# Mutating a minibinder against a PaREP1 family protein

The target is a PaREP1 family protein from Sulfolobaceae.

Target sequence: MERDLLSVNEDYIYARIAEALSDGLLAIELFKRGFSRNSAGKAFSAVKALLSALVIKYNDKLVEIAKDEEERKWIMSKAHIVTTHSMKTLSMYLEKIGISVDTAVNLALDLHEYQYNGFEPDFSPYGKKDEVKNDMIKVINQIIQIIRQNFEIKDEEILRLKEKLKDGLEKFSKMN

Starting binder sequence: MTEKELEKELKEQEKVFKIIIENFIKEFGSGKDSSILSKIFERQLKETKKDQKEQVKKELKKQ

The two are predicted to dock like this:
């Protein structure tokens, strides 16, 4: 076998980071083309991918704060399969070990609601498209910052993707 | 809006999604079958189609 267990985990982490970055790029392009609900869905997916990478990277620390054996088993085997339901739980656990993702998670959940409900008055967190765009910019900035703070990226393809996202976000934020 | 009109709109949106994703594969995939980015972008196309179909179903229920 050509790889050890540490190499397998690093491959999975890099894949989830690449997914977060590519979802961020797709979110920008979809928004620019008028598909703002699908755009919000991609931003939400990007945060889920990023949480998965964090759970894998910090798994040992997360296991240490588990309250019982059932929670330990969940953290070790399933927590990296991030669902909408688990995002706030993972945010709380990551905060306990000093990893701040609350802003990204709350933005992602609002954007997920917009993907699902649009501007429906009783359910939407937004009243107009400019409010969605502002949160899109914020959540993609959060993704970039969390990646920078928690991961050292050495893969050239992923570095090019990250730089493309940073440049794309800057241009997107300056469009009226 | 009829179900047929929504399905036609879905097909047009899928064409746009496919173009966006194919452009990213061309830019970042390096043309290698084993590229991690090529696999990620191809998965993104499948997930985008799934999400879009679910949105159409919900819009039909509202009508």

All structures and binding outcomes here are predictions from modelled complexes, not measurements.

1. True or false: compared with the starting design, F24V changes binding very little. Prediction: false; binding deteriorates. F24, on the binder's first helix, lies against the target's L25, L26 and E29. With valine there is no reliable bound model, suggesting that this largely hydrophobic patch needs a bigger side chain. The starting design remains the running best.

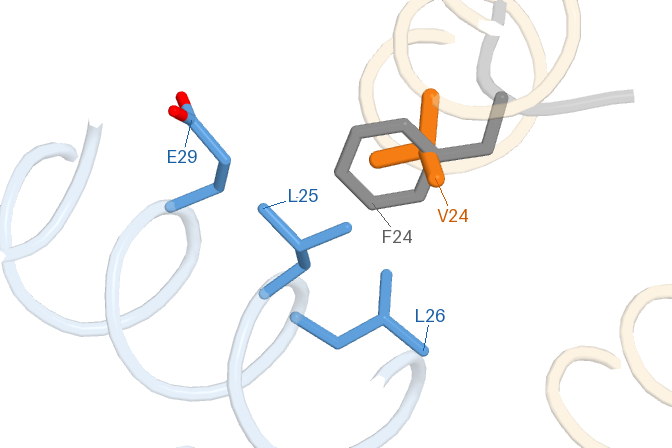
F24V beside the target's L25, L26 and E29, with the old side chain gray, the new one orange and target residues blue. In every panel, a dashed line is a polar contact in that particular model; the description keeps to bonds found in a majority of the models.

2. Is the I40L variant a stronger binder than the running best? Prediction: no, equivalent. Either isomer at this second-helix position rests on the target's A18 and E19, so branching seems to matter little. The variant also puts the binder's R43 near the target's like-charged R16. I40 stays.

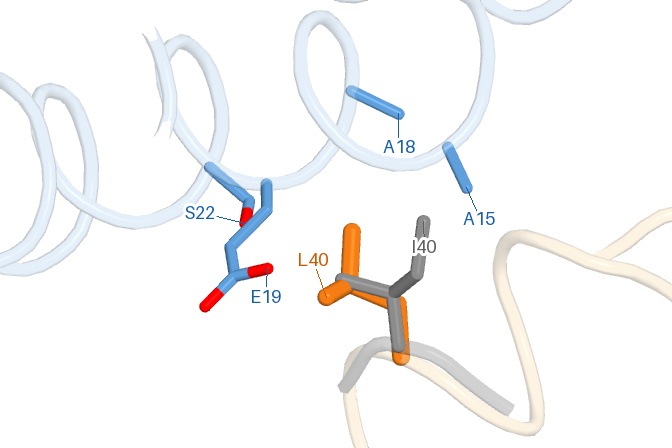
I40L with the target's A15, A18, E19 and S22.

3. Could T48I weaken the interaction with the target? Prediction: unlikely; it should strengthen it. On the second helix, threonine's hydrogen bond to the target's K42 gives way to isoleucine packing against the same residue. Lysine has a long hydrocarbon stem, and covering it may be worth more than the polar contact. T48I joins the running best.

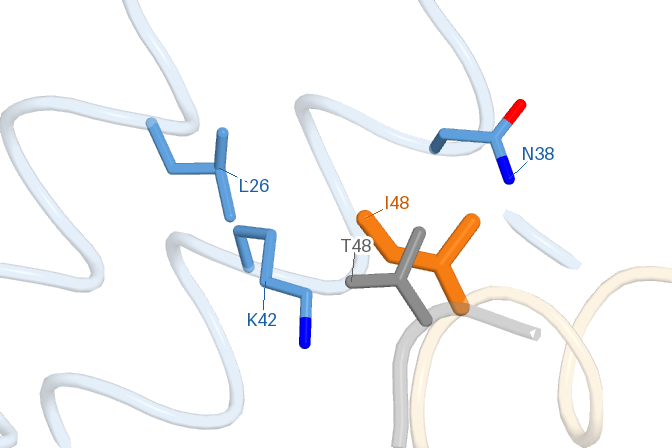
T48I near the target's L26, N38 and K42.

4. With L37K, does the binder become less sticky toward the target? Prediction: yes, less sticky. L37, early in the second helix, leans on the target's E157. A lysine might seem a natural partner for that glutamate, but the complex can no longer be modelled with confidence. The target's nearby A18 and L161 probably make the site too hydrophobic for a charge. L37 is kept.

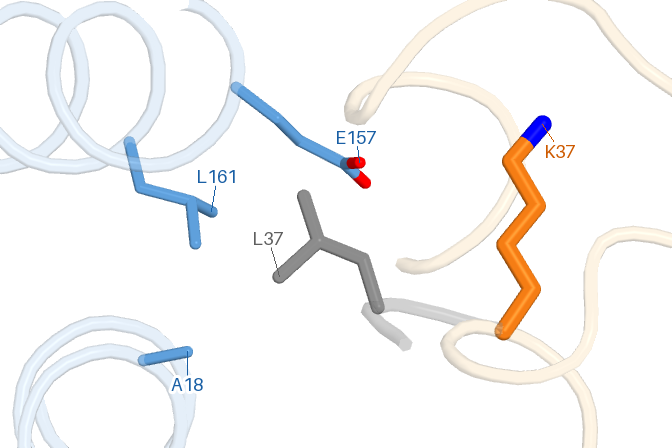
L37K among the target's A18, E157 and L161.

5. Would you expect E54R to loosen the binder's hold on the target? Prediction: no, it tightens it. Late in the second helix, E54 hydrogen-bonds to the target's Y116, whereas arginine packs against it, plausibly because its flat, charged tip suits an aromatic ring. The binder's D51 also gains a hydrogen bond to target N38, while its E59 loses a salt bridge to target R37. E54R is carried forward.

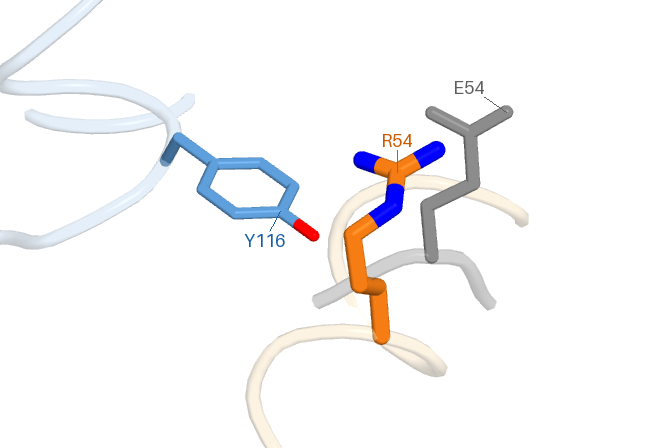
E54R next to the target's Y116.

6. What's the verdict on Q52M? Prediction: unfavourable, with weaker binding. Q52, on the second helix, hydrogen-bonds to the target's N38, which methionine only grazes. Other contacts shift both ways: the binder's Q13 and F17 pick up N38, but its F28 and Q44 lose some packing. Giving up the amide pairing is a likely cost, and Q52 stays.

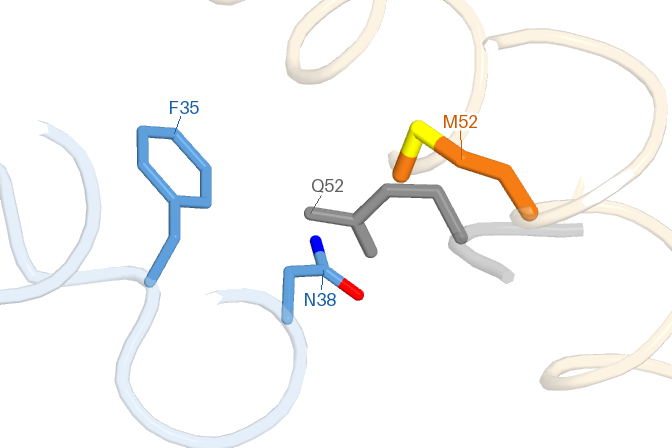
Q52M with the target's F35 and N38.

7. True or false: compared with the running best, Q44Y changes binding very little. Prediction: true. Midway along the second helix, Q44 hydrogen-bonds to the target's D23 and K42 and touches L26. Tyrosine hydrogen-bonds to S22 and D23 and packs more broadly. However, the binder's F28, S35 and I48 lose contacts, which may cancel the gain. The mutation is not kept.

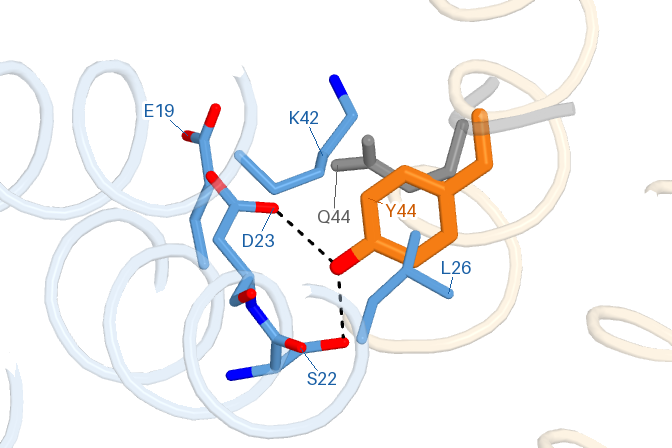
Q44Y amid the target's E19, S22, D23, L26 and K42.

8. Is the F41V variant a stronger binder than the running best? Prediction: no, much weaker. F41, on the second helix, covers the target's S22, and the valine variant yields no trustworthy bound arrangement. Serine is small, so a large ring may be needed to fill the space above it. F41 stays.

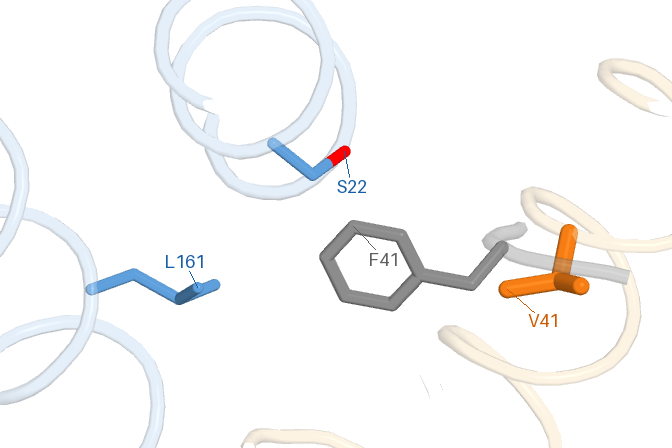
F41V near the target's S22 and L161.

9. Could F41M weaken the interaction with the target? Prediction: yes, it likely weakens it. Methionine hardly reaches the target's S22. The binder's F24 now contacts S22 and L161 and leaves L26 and E29, as though moving into a gap. A long, flexible side chain seems to do less harm than valine without replacing the ring, so F41 is retained.

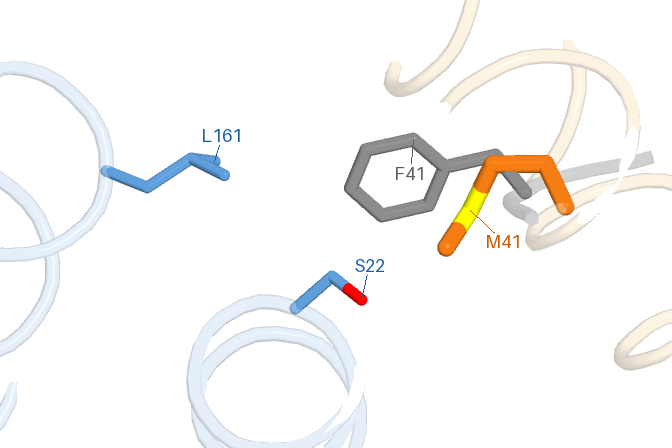
F41M near the target's S22 and L161.

10. With Q13N, does the binder become less sticky toward the target? Prediction: no, it becomes much stickier. Both amides at this first-helix position sit against F35 in a target loop, and the only contact change is a lost hydrogen bond between binder S35 and target E157. The shorter side chain may fit better, but the contacts don't explain so large a gain. Q13N enters the running best.

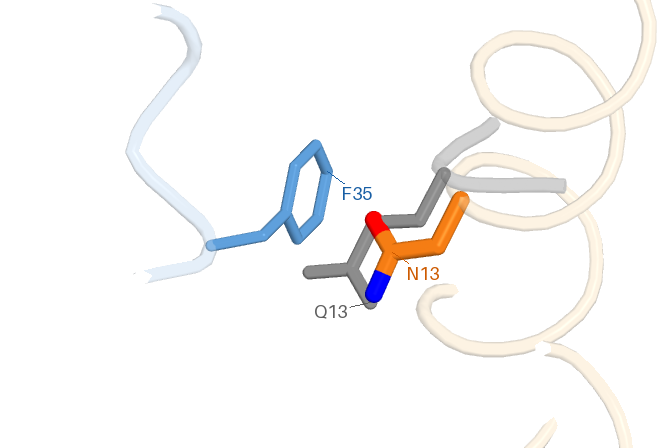
Q13N beside the target's F35.

11. Would you expect F28V to loosen the binder's hold? Prediction: yes, it loosens. At the end of the first helix, F28 nestles among the target's L25, R160, L161 and K164. Valine keeps R160 and L161, adding a backbone hydrogen bond to R160, but loses L25 and K164. Binder V16 also slips off target F35. Valine is probably too small to span the site, and F28 stays.

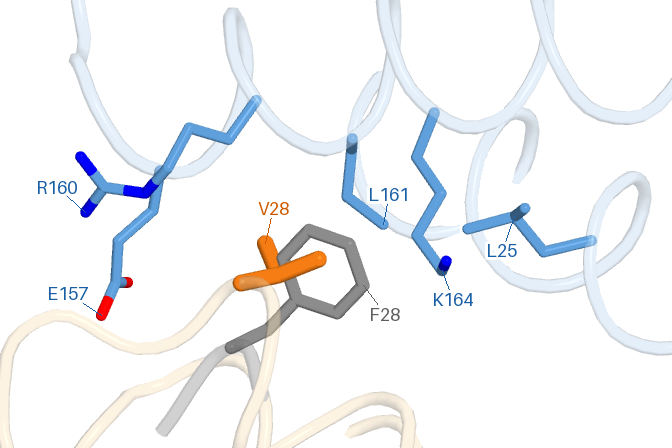
F28V with the target's L25, E157, R160, L161 and K164.

12. What's the verdict on S30A? Prediction: neutral; binding is essentially unchanged. S30, in the loop between the binder's helices, hydrogen-bonds to the target's E157, while alanine makes no lasting contact. Either that bond is worth little, or new hydrogen bonds from the binder's Q55 and I48 backbone to target N38 make up for it. S30 is kept.

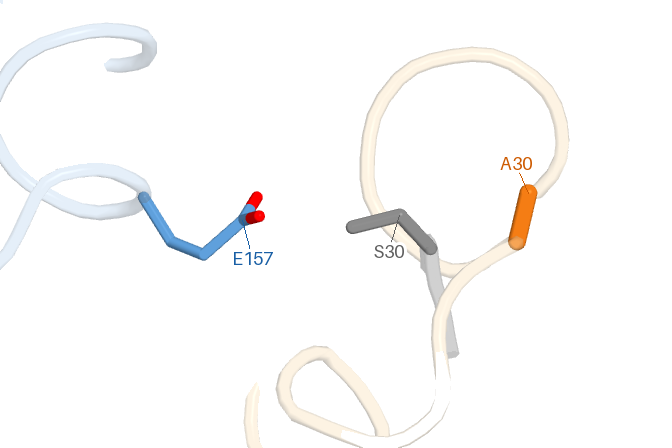
S30A near the target's E157.

13. True or false: compared with the running best, Q44R changes binding very little. Prediction: false; binding improves. Arginine trades glutamine's hydrogen bonds for salt bridges with the target's E19 and D23, and still lies against L26. Matching this acidic patch, which neutral tyrosine could not do by charge, apparently outweighs having the target's positive K42 close by. Q44R is carried forward.

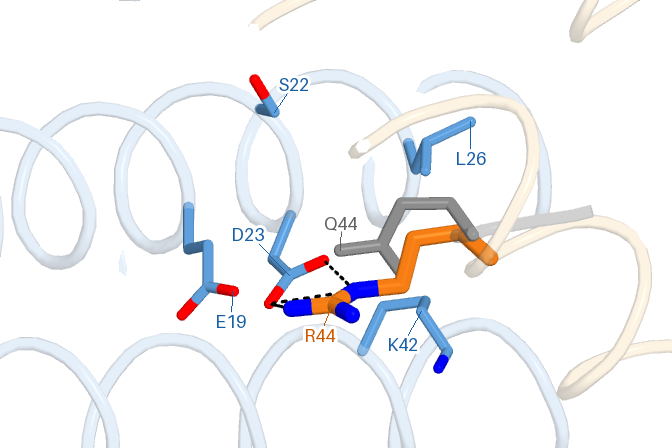
Q44R amid the target's E19, S22, D23, L26 and K42.

14. Is the N13I variant a stronger binder than the running best? Prediction: no, far weaker. Isoleucine still touches the target's F35, but the binder's F17, F28 and I48 lose their packing on target F35, L25 and L30, respectively. Since glutamine, asparagine and isoleucine all reach F35, what matters may be how each lets the rest of the binder settle. N13 stays.

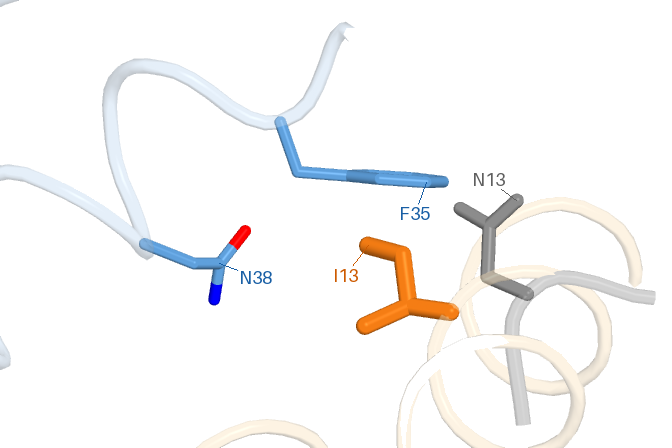
N13I with the target's F35 and N38.

15. Could K58E weaken the interaction with the target? Prediction: unlikely; it should stay similar. Near the end of the second helix, K58 hydrogen-bonds to the target's N117 and the backbone of Y116. Glutamate instead forms a salt bridge with target R37, a residue the binder's like-charged R54 now also approaches. The exchange looks roughly even, and K58 remains.

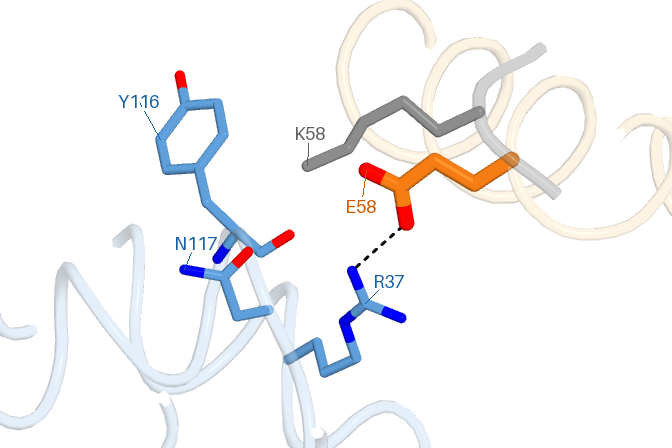
K58E near the target's R37, Y116 and N117.

16. With L37I, does the binder become less sticky toward the target? Prediction: no, equally sticky. In the running best, L37 now rests on the target's L161, and isoleucine keeps that contact while adding E157. Alongside the lysine result, this suggests that hydrophobic character counts for more here than exact shape. L37 stays.

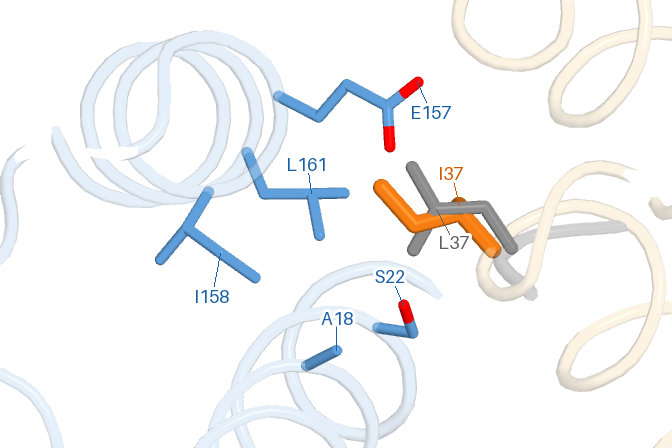
L37I among the target's A18, S22, E157, I158 and L161.

17. Would you expect S30T to loosen the binder's hold? Prediction: no, the hold is unchanged. By now S30 has no stable contact with the target, and threonine makes none either. As with alanine, a small substitution in this loop seems to matter little, and S30 is retained.

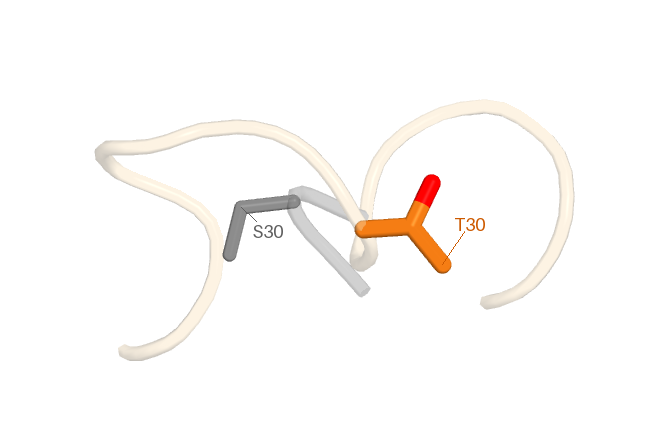
S30T, with no target residue close enough to be drawn.

The best design overall carries Q13N, Q44R, T48I and E54R. It has a confidently modelled interface and is predicted to bind far better than the starting design.

Final binder sequence: MTEKELEKELKENEKVFKIIIENFIKEFGSGKDSSILSKIFERRLKEIKKDQKRQVKKELKKQ

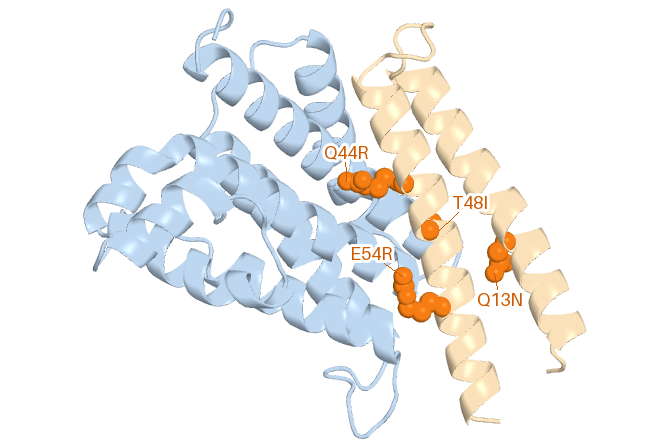
The final complex, with the target pale blue, the binder pale orange and side chains that differ from the start as orange spheres.

So what does this target want? The predictions favour an aromatic core, with the binder's F24, F28 and F41 covering the target surface around S22, L25, L26 and L161. Beside it, leucine or isoleucine serves at binder positions 37 and 40. Isoleucine is preferred to threonine at 48, where it ends up against the target's L30 and N38.

Around that core, the predictions favour arginine at binder position 44 for the target's acidic E19 and D23, arginine at 54 against Y116, and glutamine at 52 to pair with N38. At position 13, next to the target's F35, asparagine does best of the residues tried, for reasons that remain unclear. Positions 30 and 58 tolerate the changes tested.

The moves to avoid, on these predictions, are shrinking the core phenylalanines, putting lysine at 37, and replacing the amides at 13 and 52 with hydrophobic side chains.